User: The target is TsaB, a tRNA-modification protein from the Bacteroidota/Chlorobiota group: MTLLALETATATCGVAVLREGGVVAQAHLHRPHVHSERLTPLVEEVLRHADASSAELDAVAVSEGPGSYTGLRIGVSTAKGWALSADAALVGVPTLEAYAARVRPMAAPGDVVCALLDARRDEVYAGAYRVTTDDVTEHAPTKALPVEALPDWMEGVPGRLWLVGDGAPKSRESLAALDAPQTLVPSDELPPSAARVARRGRQRLAAENPDDVATFEPLYVKDVHATPAPSPFA

The starting design is a 77-residue minibinder: SSEKYIVMGKAAVELIVALGDGASFDLELGRDEKGNPIATLVVTNATEEDIKITREMYKDANIKIIVKGDVITLSVR

This is the structural model for those sequences.
């Protein structure tokens, strides 16, 4: 199986190619405002380094959100094009789940990873994941919410609370109300990764039906405190 | 496989960035009854400036543009 993965929900523009033995090639640009110009050429370069043609793709995995509205649309539009050109399966990967999976190797079972992306003002896109021996599982649902609401949204942290993402610094003080030791991971040291999107996409394809390419849309998370409104994404 | 899907996916990306916030985008990718590629981008709520930008961006491209009112339809030829 050959799987292409795209990660564009944040300032990271990432591509990975996964084969049976794992990720064989990947590239990431951590530069603002480059996604539209760089994503397609980056896919072509990573495919070439992986000795893979677009026709060999069995699947395309894409980080589905929450995150940057423009970045998500760029990633999804690109993913749809590559999936249909290869008659490949398409699978969406929750952005915060893939991000939390990066922390698992450093954490202990029972720890919780809180992935947090800046959503302007005093809000974040937040998701919480319980660390197990081999994986991460949902601990609290992905939401857009005010920072002050975070303690009520997530309770019962058995071990350490890991905070990751560019929304983590402004959330730290509010989450201190949870009676758990905290570790803040600097976002520039552990950015989102297309390699993790690839691994989660493979897992989701093995466990679930693929998404419908024609109808696949990014996850636009609604504000809990408002009527259905324009996407809360930046 | 057809390169038309990749080309139109890229065009969607380019116009999402280039056009005004009011424009909506519908990327239709698939095949007709005979198995021929369908690769169409429909832009709705396009302003006069959006139309002008779209025509200029693709004037030398192998992309067919049809404008009806505030709706732009792009397809690969």

Where do they meet?

Expert: The binder's first helix and first strand lie against a helical patch that includes target Ser36, Arg73, Ile74, Ser77, Lys80, Trp82, Leu84 and Ser85. All structures and outcomes here are computed, not measured.

User: In the first round, is L29E predicted to gain or lose affinity?

Expert: It gains substantially in predicted affinity and becomes the working design. On the binder's strand, Leu29 rests against target Lys80 and Leu84, while Glu29 has no lasting contact. Binder Ile16 gains target Ile74, Ala23 forms a backbone hydrogen bond to target Arg73, and Leu27 trades target Ser77 for Lys80. A negative charge near that lysine may help.

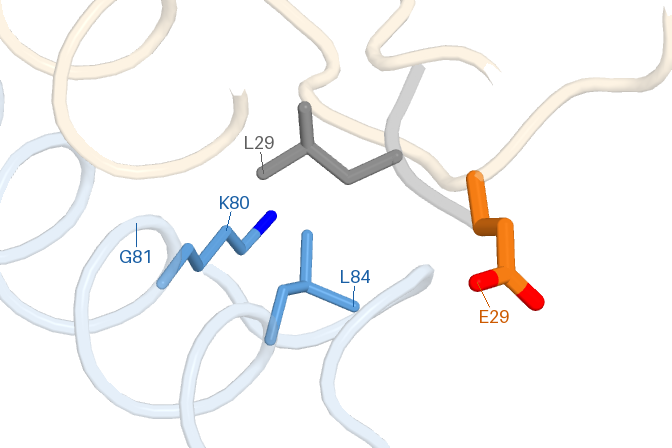
L29E beside target Lys80, Gly81 and Leu84, with the old side chain gray, the new orange and target residues blue. Each close-up shows one of several predicted models, with close polar atoms joined by dashes; a bond that most other predictions lack is treated as absent in the text.

User: Would V13F be a gain or a loss?

Expert: A large predicted loss. Val13, on the binder's helix, sits against target Ser36 and Ile74. With phenylalanine there is no reliable placement of the binder, perhaps because the ring lacks room.

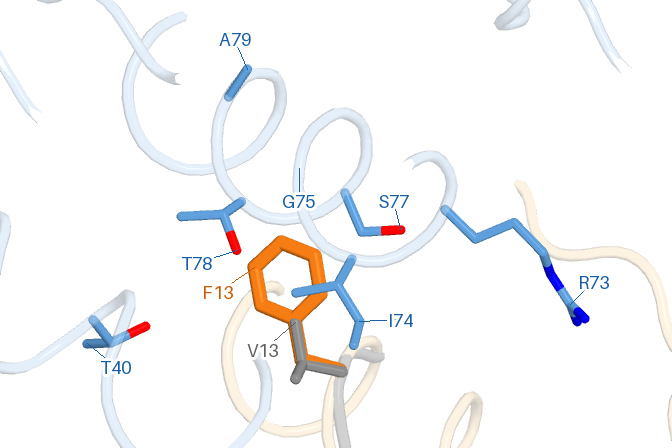
V13F overlaid on the earlier pose, near target Thr40, Ile74 and Thr78.

User: True or false: I16S+A23S would favor binding.

Expert: False; modelled binding is much weaker. Binder Ile16 touches target Arg73 and Ile74, but Ser16 reaches only Arg73. Loop position 23 keeps its backbone bond, and binder Ser2 gains one to target Ser85. Lost hydrophobic packing is a plausible cause, though the edits are not separated.

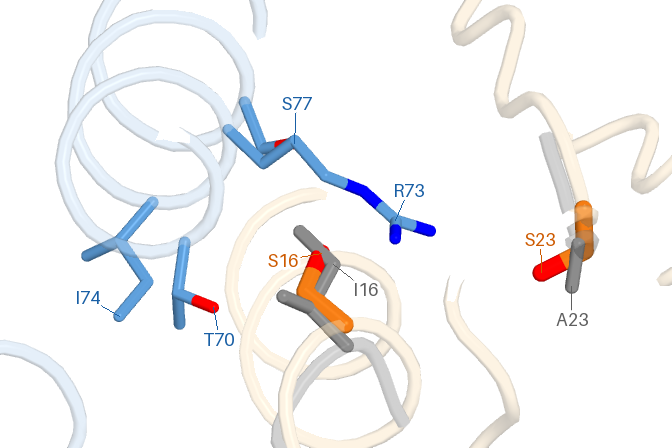
I16S+A23S near target Thr70, Arg73, Ile74 and Ser77.

User: Is L27V a gain-of-affinity edit?

Expert: Yes, predicted affinity improves, and the working design takes it. This strand position exchanges target Lys80 and Leu84 for Ser77. Valine is compact and favors strands, which may seat it better.

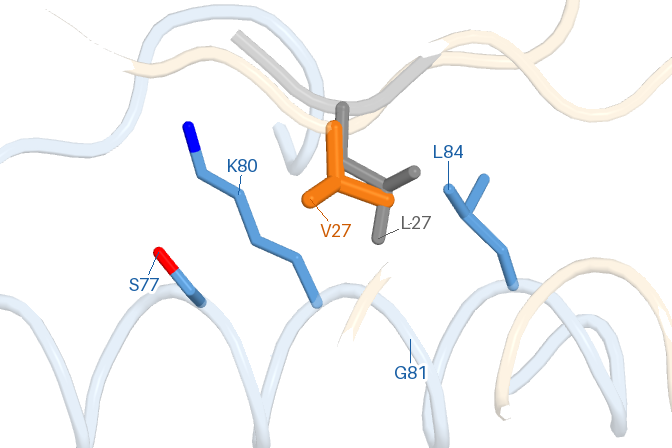
L27V near target Ser77, Lys80 and Leu84.

User: Does V27M gain or lose affinity?

Expert: It loses heavily in the prediction, so Val27 stays. Methionine meets target Lys80 instead of Ser77. Binder Asp26 loses its salt bridge to that lysine, and binder Asp21 its backbone hydrogen bond to target Tyr69. Like leucine, methionine may be too long here.

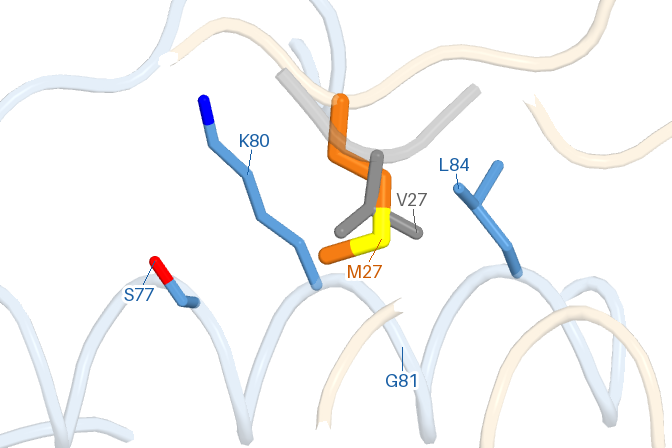
V27M near target Ser77, Lys80 and Leu84.

User: Would V13M be a gain or a loss?

Expert: A large computed loss. Methionine retains target Ser36 and Ile74 and also reaches Leu39. An extra contact need not mean a better fit: the bulk may hold the helix away.

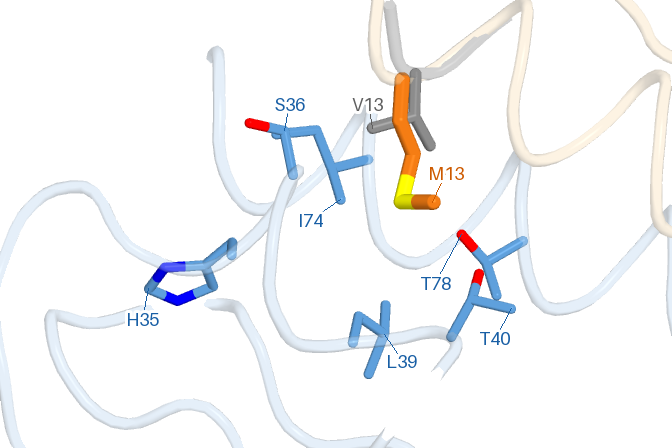
V13M near target Ser36, Leu39 and Ile74.

User: True or false: I6D would favor binding.

Expert: False; it is predicted to disfavor binding strongly. Binder Ile6 lies against target Trp82 and Ser85, whereas the aspartate variant has no dependable pose. Burying a charge beside tryptophan is probably costly.

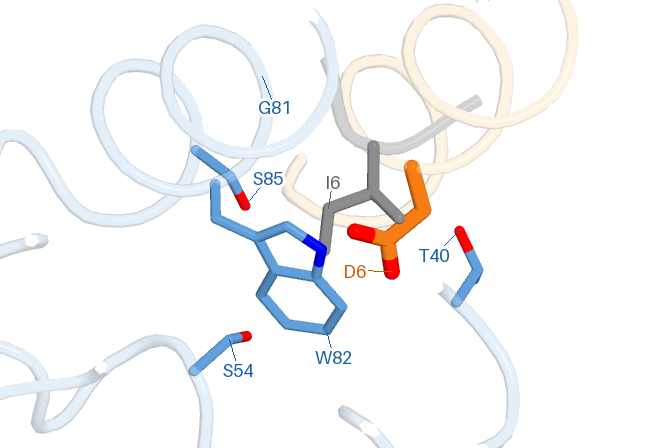
I6D near target Gly81, Trp82 and Ser85.

User: Does F25D improve affinity?

Expert: No, predicted affinity falls sharply. On the strand, Phe25 leans on target Arg73. Asp25 forms a salt bridge with it, and binder Gly20 adds a backbone bond to it, but binder Asp21 and Val27 lose target Tyr69 and Ser77 respectively. Charge pairing apparently cannot replace the ring, which may also support the binder's fold.

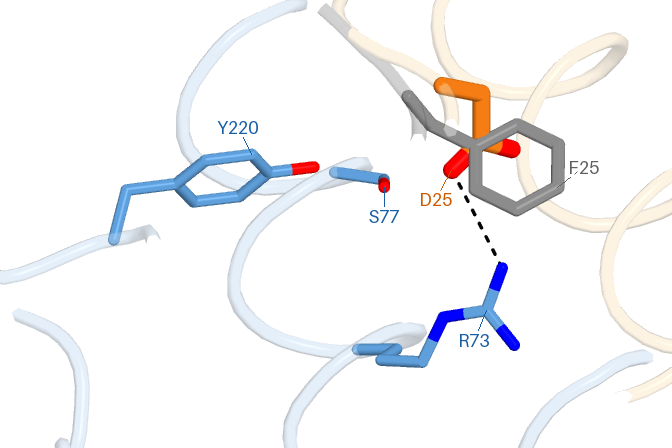
F25D near target Arg73, Ser77 and Tyr220.

User: Tell me whether V7E gains or loses affinity.

Expert: Neither; predicted affinity is about the same, and Val7 stays. Neither side chain at this helix position consistently touches the target, which may explain the tolerance. Binder Lys10 picks up target Thr40, while binder Val27 loses target Ser77.

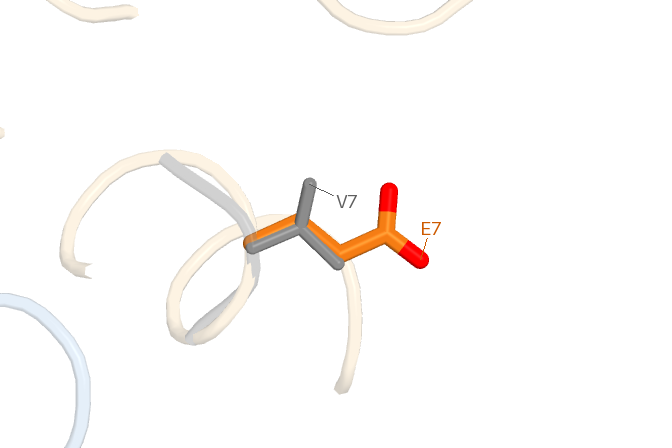
V7E, with no target residue close enough to draw.

User: Would S2N be a gain or a loss?

Expert: Neither one, as modelled, so Ser2 remains. Its backbone bonds to the backbone of target Ser85. Asparagine also bonds to that backbone and rests against the residue, apparently an even exchange.

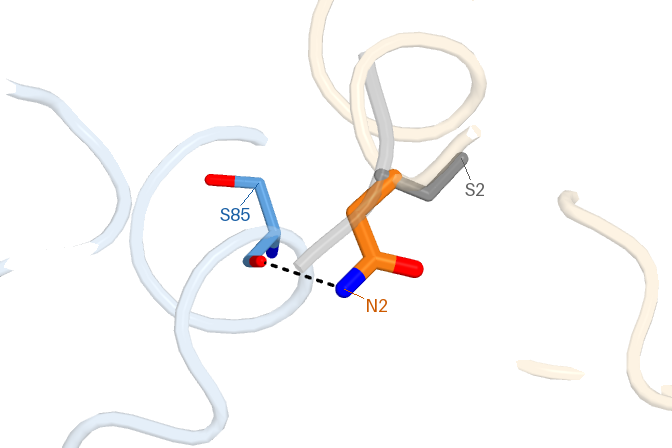
S2N beside target Ser85.

User: True or false: going back with E29L would favor binding.

Expert: False; predicted binding is far weaker, so Glu29 stays. Both residues only graze target Leu84, though with leucine, binder Val27 loses target Ser77. The result agrees with the first round, but position 29's own contacts do not explain it.

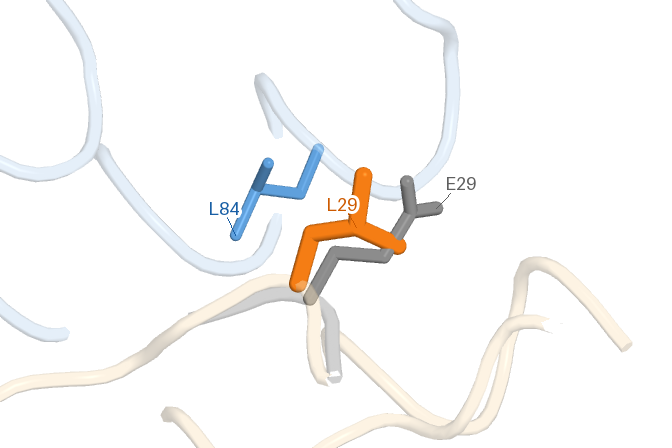
E29L beside target Leu84.

User: Is I6Y a gain-of-affinity edit?

Expert: No, it greatly reduces expected affinity. Isoleucine's fit against target Trp82 and Ser85 gives way to an uncertain pose. Since aspartate also fares badly, the position seems to need both moderate size and a nonpolar surface.

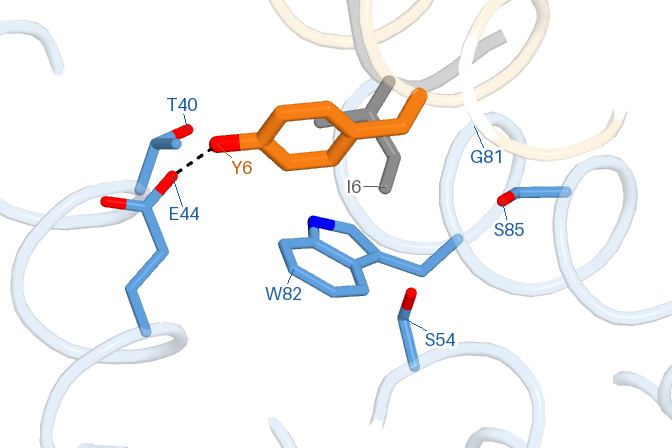
I6Y near target Thr40, Trp82 and Ser85.

User: Does S1N+V13W gain or lose affinity?

Expert: It loses a great deal of predicted affinity. Binder Ser1 only brushes target Ser85 and Ala86, while binder Val13 nestles against target Ser36 and Ile74. The variant cannot be placed with confidence. Tryptophan's bulk is the likelier cause, given the earlier rounds, but neither edit is isolated.

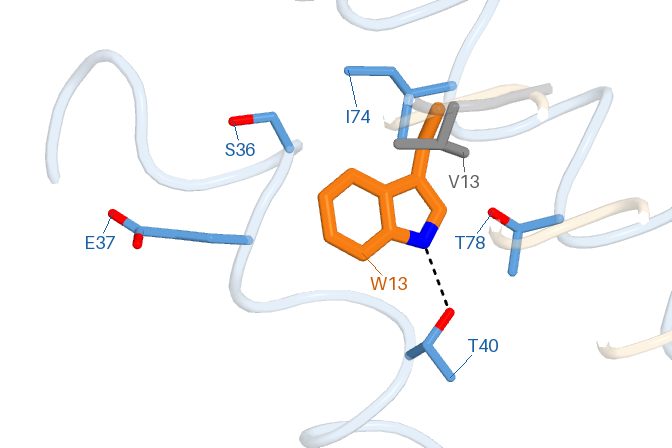
V13W near target Ser36, Thr40 and Ile74.

User: Would V13A be a gain or a loss?

Expert: A predicted gain, and it joins the working design. Alanine keeps target Ser36 and Ile74, while binder Lys10 and Val17 gain target Thr40 and Ser36 respectively. The smaller side chain may let the helix settle closer.

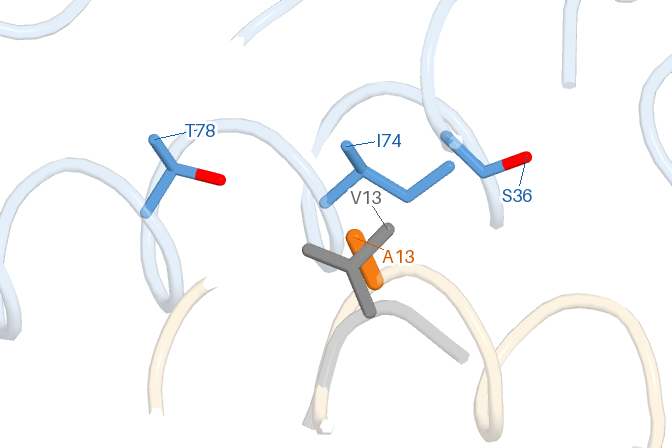
V13A near target Ser36, Ile74 and Thr78.

User: True or false: Y5F+A23P would favor binding.

Expert: True; modelled binding improves, and both edits are kept. Phe5 covers target Gly81, Leu84 and Ser85 as tyrosine does, and Pro23 retains the backbone bond to target Arg73. In the binder's loop, Gly20 gains a backbone bond to that arginine, and Asp21 forms a salt bridge with it and touches target Tyr69. Binder Val17 loses target Ser36. Proline may stiffen the loop, and phenylalanine may be easier to bury, but neither can be credited alone.

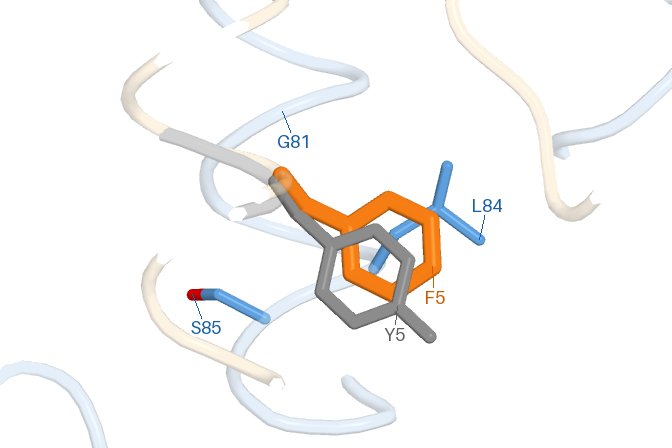
Y5F near target Gly81, Leu84 and Ser85.

User: Which design ranks best overall?

Expert: The one carrying Y5F+V13A+A23P+L27V+L29E: SSEKFIVMGKAAAELIVALGDGPSFDVEEGRDEKGNPIATLVVTNATEEDIKITREMYKDANIKIIVKGDVITLSVR

Its predicted binding is far better than the starting design's, and its interface is modelled with confidence.

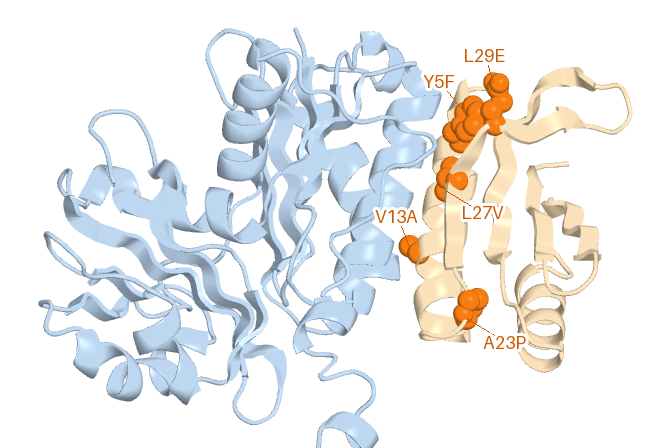
The final complex, with the target pale blue, the binder pale orange and side chains that differ from the start as orange spheres.

User: What does this target want from a binder?

Expert: The predictions favor a closely fitting helix: Phe5 over target Gly81 and Leu84, Ile6 against target Trp82, tiny Ala13 against target Ser36 and Ile74, and hydrophobic Ile16 by target Thr70, Arg73 and Ile74. In the best design, the binder's loop holds target Arg73 through Asp21 and the backbones of Gly20 and Pro23.

On the strand, they favor Phe25 over aspartate, compact Val27 against target Ser77, and Glu29 over leucine, with Asp26 pairing with target Lys80. They disfavor bulk at binder position 13, longer side chains at 27, aspartate or tyrosine at 6, and serines together at 16 and 23.